Interviewer: This site on a DUF3558 domain-containing protein from Pseudonocardiaceae sets a loop bearing tyrosine and acidic groups beside strands that mix greasy and charged side chains. A binder must cover both while compensating the polar groups it takes out of water.

The target is: MPRRSTASHTTSAVIAAAAAGLILSACGTDPEQGQASPDNGGAPSAPASAPAESSAANGNGEAPRVPDPIDVAPLDENPCAVLSDAQVRDRNFEPGEARVQQGTPECLYEYTDGSGSRVAFVQVPDFTNGLDDVYARKDAVALFEPTQVAGHPAVITSNYSDDRDEGYCDLQVGLADNYVMSVMVQVGEDSDDYPRGCEVAEAVAGDMIETLGGGA

The starting 71-residue minibinder is: MTLEDFVEKMKKIFRLSPEEVKELAEALEKLKKKDPEKLHRMQKAVENIAYFMPQEEKKEFYKELFKEIKK

This is the structural model for those sequences.
């Protein structure tokens, strides 16, 4: 039975519901009418944008410079150095879990409230040009909203759709001109924070900047 | 984001074998033509839900997801 949709009965009601909704809504009654998917990425036109240099180098997509670069060396030893123990407690997070996913280090936090809400601080080592690499892809993502966190340039992005009203946020923060931290948030429907995923992302990104920057 | 980029992301998230990657890519190309809205919902579930799952839960989630892709 689809235990996956109800397995985390206490903590992932939103996660299970979303997964069950996707899987259980296998009724493909709507034909390709809407072509709502932004599948232009699958079209032949994608090759012209694949070379990052053609639009990012020439266009106005170059990211703002990071005014006060942060020393990220502590993250080499501990991906969970992004938040202090006090910040973890104050945000009502369980202790962070350091893991490597997709070849990249990250720290994953889960809310203590049983909502299944999670926050991940994901290092993006392939973005060797920092936010410039994020800006180079602005036409390839469904959501691109420049913003700022604690004086640092940042961008709210989403690959397939703007899901902010569903508690999701991916906030990519420039910690240095050559370093991006992706703060990914999914807030569960049962959380008092729902659906304010980007407010959470901005708040914990501010905590990260305080912790990593204040220690220097 | 291309369908090839999405397959590569799923390969890494779910730690798929080369055989599974080939089967997934073929199934997703068919799904994109047959029901692009269903593909879109599956992309959201992978990014918003499966990414955050503990690794031990991802294998079962992928099995159920792949069954849905093939329908």

How do they meet?

Designer: Mainly through the binder's third helix, which runs from the target's Tyr160 loop to the strands around its Met184. All structures and binding changes here come from a model's assessment of each interface, not from measurement. Every swap is in the binder, and each variant is compared with the parent, the best design so far.

Interviewer: Does histidine 40 to phenylalanine, with proline 54 to serine, make a stronger binder?

Designer: No, it is predicted to be weaker. His40, in the third helix, lies against target Tyr160 and hydrogen-bonds to Ser161, while the binder's loop residue Pro54 grazes target Arg118. Phenylalanine cannot make that bond, but the variant has no reliable placement, so the cause is uncertain.

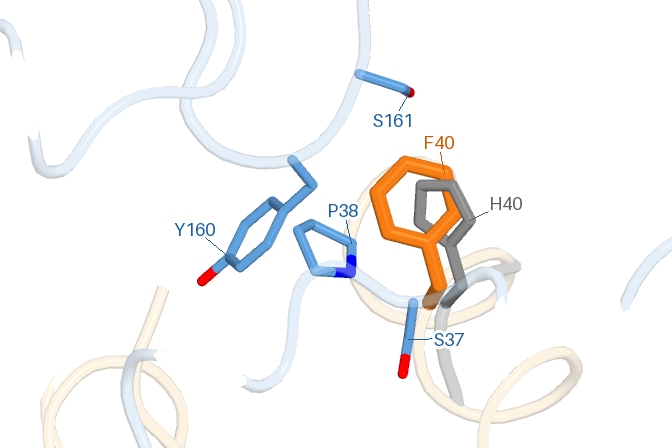
Histidine 40 to phenylalanine, overlaid on the parent's pose, with the old side chain gray, the new orange, and target residues including Tyr160 and Ser161 blue. Throughout, dashed lines are the polar contacts of just the one model drawn; the text follows the consensus of the predictions, so the two can differ.

Interviewer: Would proline 36 to asparagine, with histidine 40 to tyrosine, strengthen the grip?

Designer: No, the modelled grip weakens. Pro36, also in the third helix, has no lasting target contact. Disturbing His40 may be the cost, but this complex is also too uncertain to interpret.

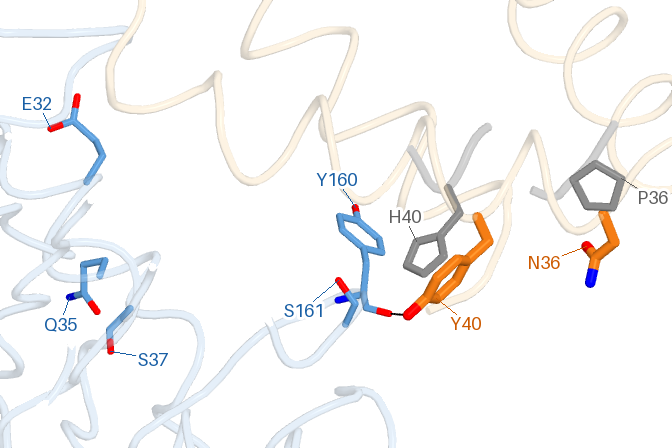
Proline 36 to asparagine and histidine 40 to tyrosine, with target Tyr160 and Ser161.

Interviewer: Does tyrosine 51 to tryptophan strengthen or weaken the complex?

Designer: Neither, by prediction. Both rings, late in the third helix, rest against target Gln101 and Met184 and hydrogen-bond to Glu106. Tryptophan also reaches target Val122, but the binder shifts and its Met1 loses a backbone hydrogen bond to target Ala140, perhaps an even trade.

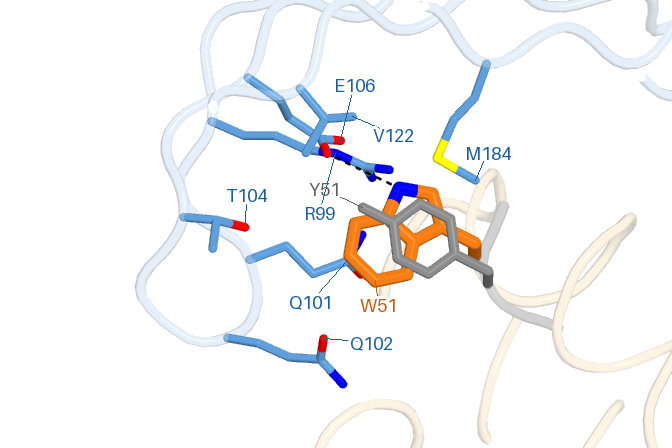
Tyrosine 51 to tryptophan, with target Gln101, Glu106, Val122 and Met184.

Interviewer: Does the lysine 9 to aspartate variant bind less well?

Designer: No, it is predicted to bind better, and becomes the parent. Lys9, in the first helix, only brushes target Gln102 and Asn159. Aspartate hydrogen-bonds to target Tyr160, whose hydroxyl is a natural partner for a carboxylate. That apparently outweighs a bond lost between binder Glu47 and target Asn159 as the binder resettles.

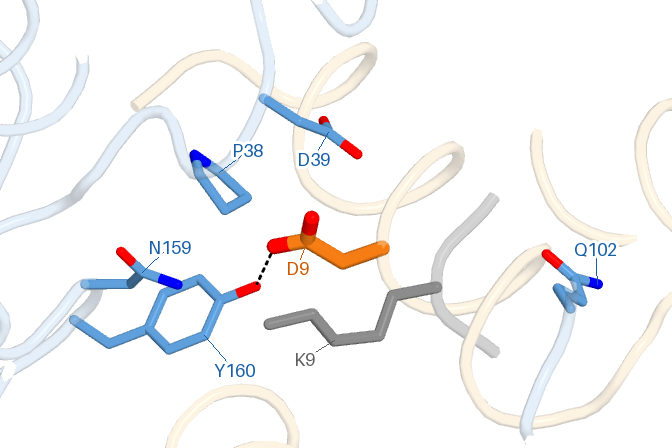
Lysine 9 to aspartate, with target Gln102, Asn159 and Tyr160.

Interviewer: Your call on aspartate 9 to isoleucine plus glutamate 47 to isoleucine: keep, cut, or indifferent?

Designer: Cut; computed binding is far worse. In the parent, Asp9 bonds to target Tyr160, and Glu47, in the third helix, to the backbone of target Asn159. Isoleucine side chains can do neither, a plausible cause, although no dependable pose emerges.

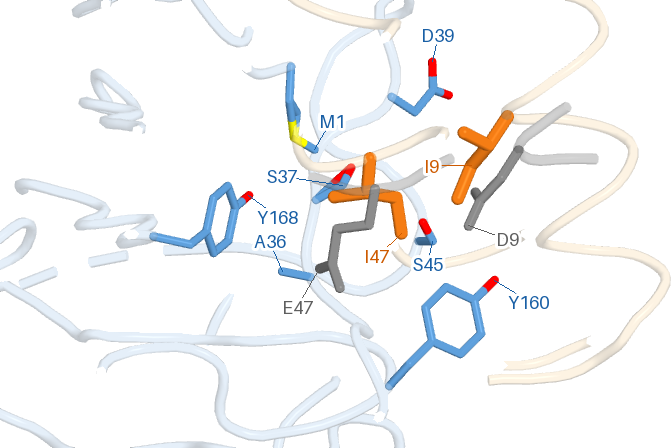
Aspartate 9 and glutamate 47 each to isoleucine, with target Tyr160 and Tyr168.

Interviewer: Is aspartate 5 to asparagine, with histidine 40 to tyrosine, stronger than the parent?

Designer: No, weaker in the model. Tyrosine sits against target Ser161 as histidine does, while position 5, in the first helix, gives up a hydrogen bond to target Asn40 and merely skims Tyr160. Either swap could be responsible.

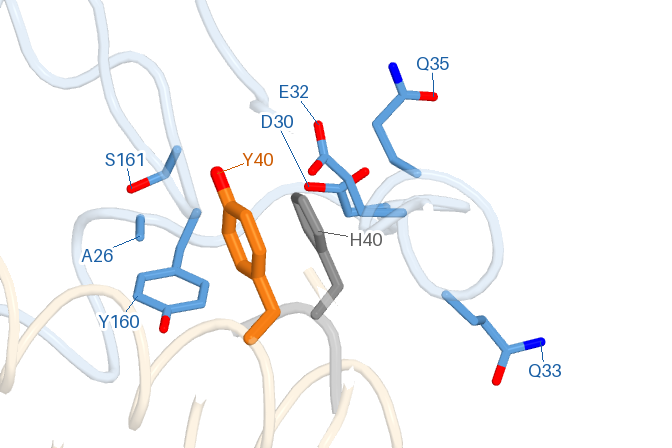
Histidine 40 to tyrosine, with target Tyr160 and Ser161.

Interviewer: Would histidine 40 to phenylalanine, with methionine 53 to tyrosine, tighten the hold?

Designer: No, the predicted hold weakens greatly. The parent's His40 touches target Ser161, and its Met53, in the loop after the third helix, bonds through its backbone to target Arg99. The variant cannot be placed with confidence, so contacts offer no explanation.

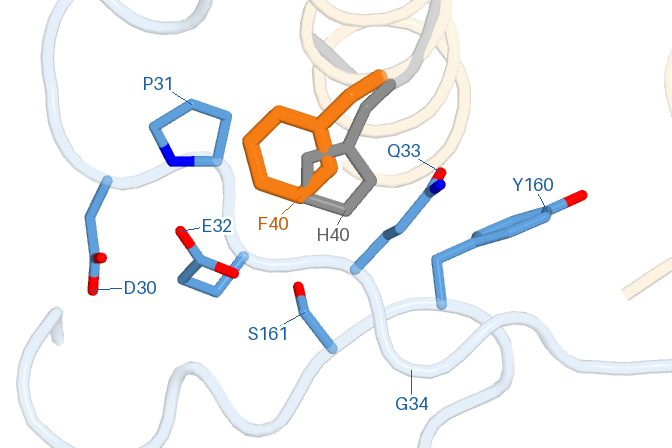
Histidine 40 to phenylalanine, overlaid on the parent's pose, with target Tyr160 and Ser161.

Interviewer: Do arginine 15 to asparagine and proline 54 to serine strengthen or weaken the complex?

Designer: They greatly strengthen the modelled complex, and both carry forward. Arg15, in a loop, hardly reaches target Gln102, whereas the compact asparagine settles against it. Ser54 only grazes target Arg99 and Gln101, but its neighbour Met53 gains a backbone bond to Gln101, and binder Lys44 now meets target Ser161. Binder Lys12 leaves target Gln102, and Tyr51 loses its bond to target Glu106. The loops may seat better, though neither swap can take sole credit.

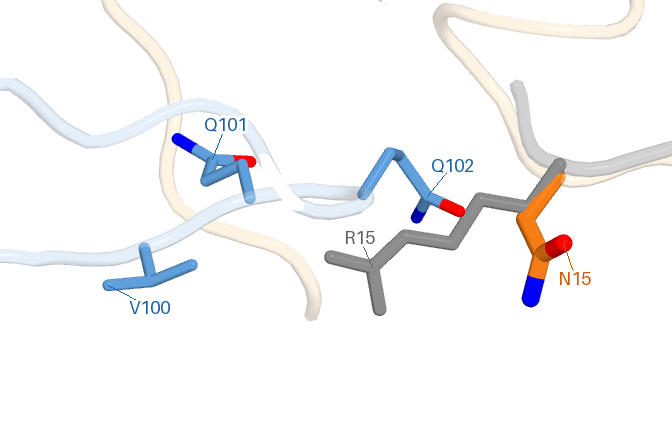
Arginine 15 to asparagine, with target Val100, Gln101 and Gln102.

Interviewer: Does glutamate 37 to aspartate, with glutamate 47 to leucine, bind less well?

Designer: Yes, less well, by prediction. Position 37 has no stable target contact either way. Glu47 lies along target residues 158 to 160 and hydrogen-bonds to that loop's backbone, whereas leucine only rests on Tyr160. Losing this polar anchor is the likelier cause.

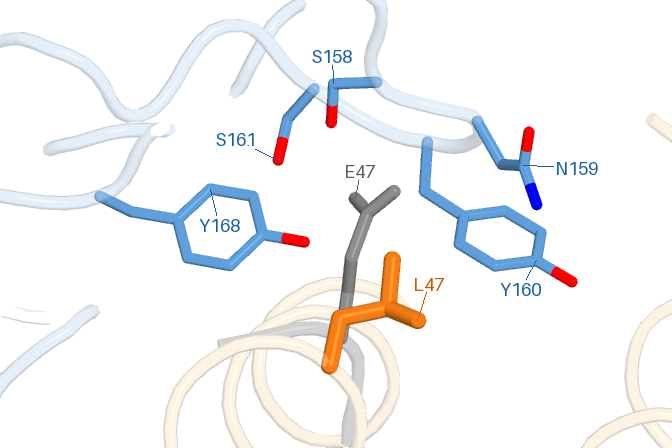
Glutamate 47 to leucine, with target Ser158, Asn159, Tyr160 and Tyr168.

Interviewer: Methionine 53 to aspartate: keep, cut, or indifferent?

Designer: Cut; expected binding worsens. The backbone bonds to target Arg99 and Gln101 survive, but the binder moves, and its Phe52 and Lys58 lose hydrogen bonds to target Arg118 and Gln101 respectively. A short acid may unsettle this loop despite the arginines nearby.

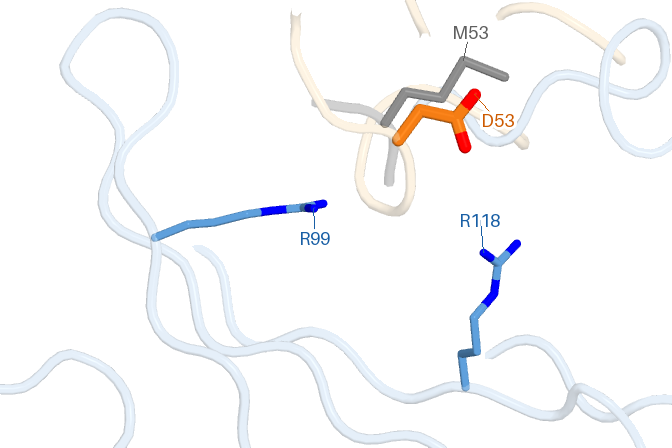
Methionine 53 to aspartate, with the parent overlaid on the new pose beside target Arg99 and Arg118.

Interviewer: Is the tyrosine 51 to proline variant a stronger binder?

Designer: Yes, it is predicted to be stronger, and becomes the parent. Tyrosine by now rests only on target Met184, and proline keeps that contact as the binder shifts. A large ring seems dispensable, and proline may reshape the helix end, but the contacts alone don't explain the gain.

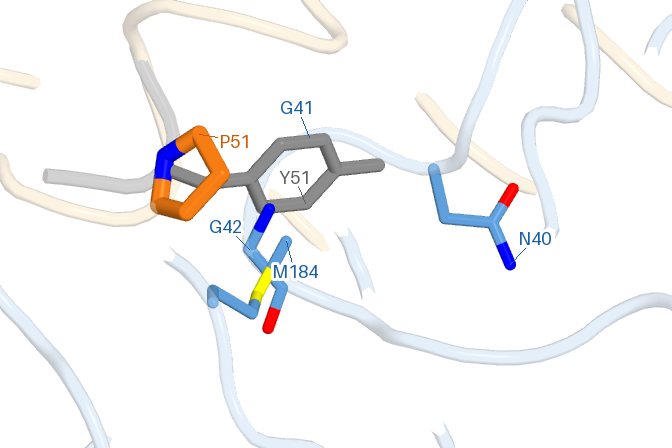
Tyrosine 51 to proline, with target Gly41 and Met184.

Interviewer: Would histidine 40 to phenylalanine alone strengthen the grip?

Designer: No, computed binding stays roughly level. Histidine now just skims target Tyr160 and Ser161, and phenylalanine's closer contact with Ser161 seems to add little. Its earlier losses may therefore reflect the accompanying swaps or the different parents.

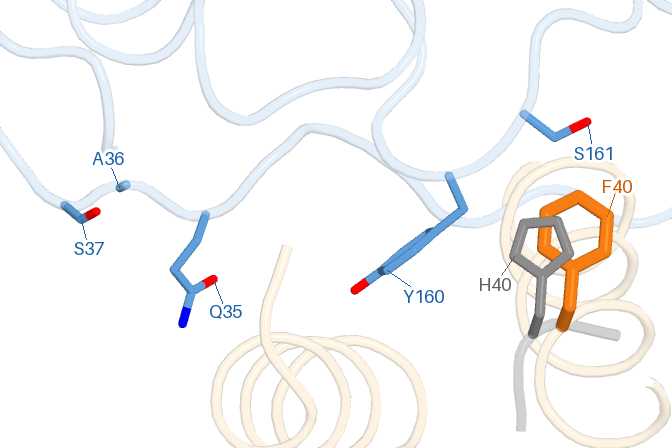
Histidine 40 to phenylalanine, with target Ser37, Tyr160 and Ser161.

Interviewer: Do lysine 44 to tyrosine and glutamate 47 to threonine strengthen or weaken the complex?

Designer: They weaken it in the model. Lys44, in the third helix, forms salt bridges with target Asp163 and Glu166; tyrosine touches both and hydrogen-bonds to Glu166, but has no charge. Threonine loses Glu47's bonds to the target backbone from Asn159 to Ser161. Both losses plausibly matter.

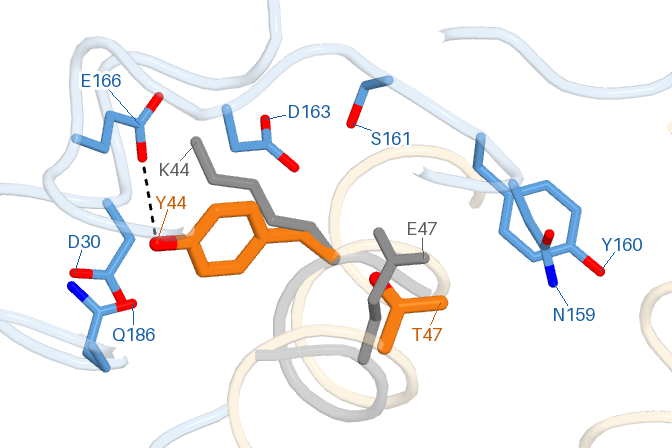
Lysine 44 to tyrosine and glutamate 47 to threonine, with target Tyr160, Asp163 and Glu166.

Interviewer: Does the alanine 50 to leucine variant bind less well?

Designer: Yes, predicted binding falls. Neither residue makes steady contact with the target, so there is no direct explanation. Extra bulk on the third helix might alter how the binder sits.

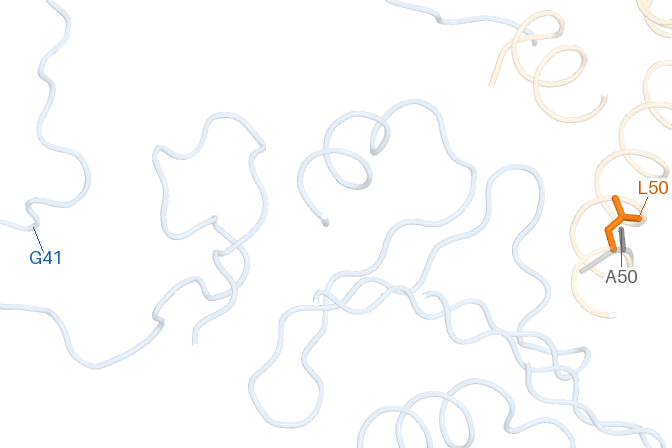
Alanine 50 to leucine, with target Gly41.

Interviewer: Keep, cut, or indifferent on isoleucine 13 to lysine?

Designer: Indifferent; modelled binding is flat. This first-helix isoleucine brushes target Asn40, Gly41 and Gln102, and lysine only Gln102, so little seems at stake.

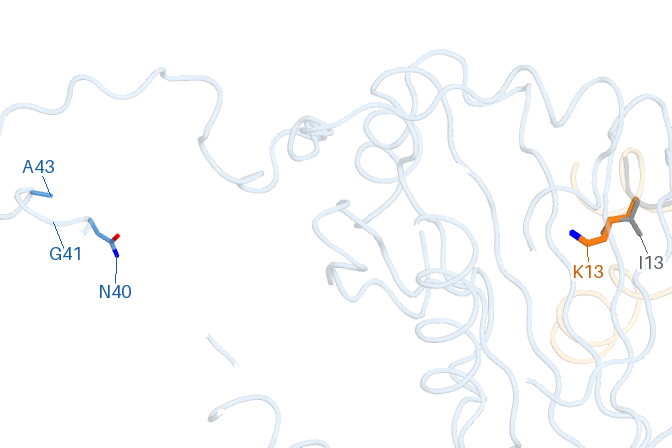
Isoleucine 13 to lysine, with target Asn40, Gly41 and Ala43.

Interviewer: Does histidine 40 to threonine give a stronger binder?

Designer: No, a weaker one is predicted. Threonine loses the faint contacts with target Tyr160 and Ser161, although binder Gln55 gains a backbone bond to target Gln101. Such small changes leave the cause unclear.

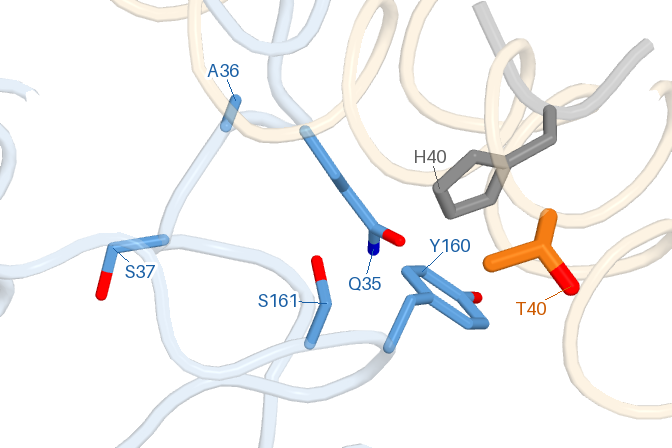
Histidine 40 to threonine, with target Tyr160 and Ser161.

Interviewer: Would histidine 40 to valine tighten the grip?

Designer: No, expected binding stays about where it is. Valine loses the same faint contacts, so their loss alone cannot explain threonine's result. Given their similar shapes, polarity may make the difference.

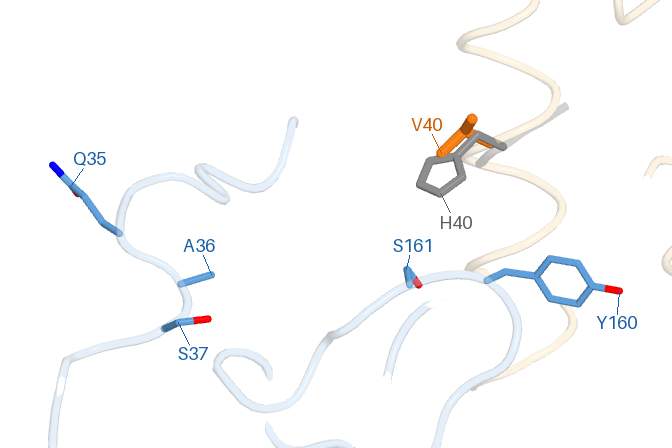
Histidine 40 to valine, with target Tyr160 and Ser161.

Interviewer: Does lysine 12 to histidine strengthen or weaken the complex?

Designer: Neither, as computed. This first-helix position exchanges a salt bridge with target Asp126 for a backbone hydrogen bond to target Gln102, which may compensate.

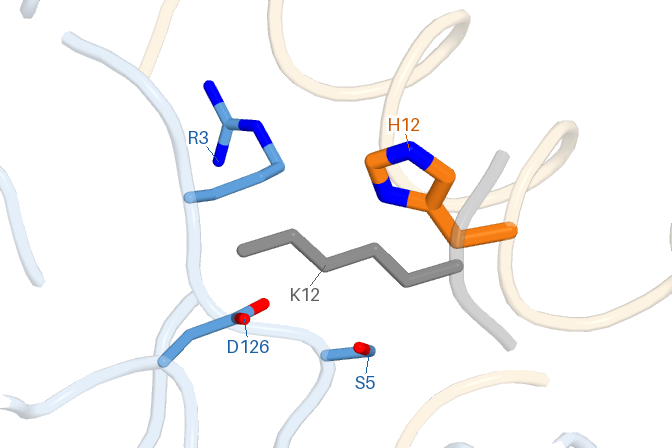
Lysine 12 to histidine, with target Arg3, Ser5 and Asp126.

Interviewer: Which design comes out best?

Designer: The one combining lysine 9 to aspartate, arginine 15 to asparagine, tyrosine 51 to proline and proline 54 to serine. It is predicted to bind far better than the start, with a confidently modelled interface.

Its sequence is: MTLEDFVEDMKKIFNLSPEEVKELAEALEKLKKKDPEKLHRMQKAVENIAPFMSQEEKKEFYKELFKEIKK

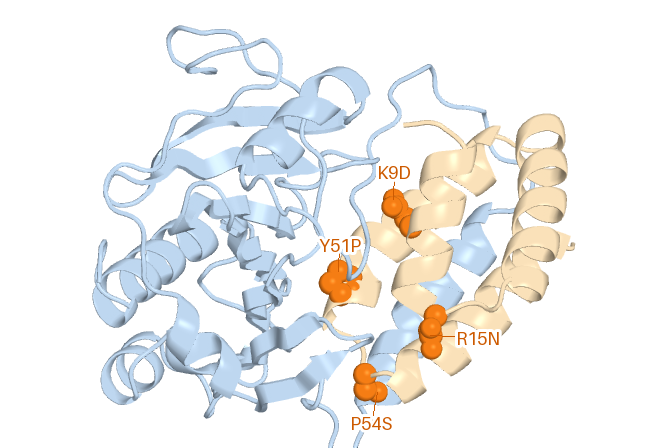
The whole final complex, with the target pale blue, the binder pale orange, and side chains that differ from the start as orange spheres.

Interviewer: So what does this target want from a binder?

Designer: The predictions favor polar partners for the target's Tyr160 loop: aspartate at binder position 9 to bond with the tyrosine, glutamate at 47 to reach the loop's backbone, and lysine at 44 to pair with target Asp163 and Glu166. The evidence for 44 and 47 comes from paired swaps.

Over the strands, they favor the binder's compact Pro51 and aromatic Phe52 against target Met184, followed by Met53, whose backbone bonds to target Arg99 and Gln101. Binder Asn15, against target Gln102, is favored together with Ser54.

Binder positions 12 and 13 tolerate the swaps tried, and 40 accepts phenylalanine or valine without gain. The predictions argue against threonine at 40, leucine's bulk at 50, aspartate at 53, and removing the charged side chains that hold the target's Tyr160 loop.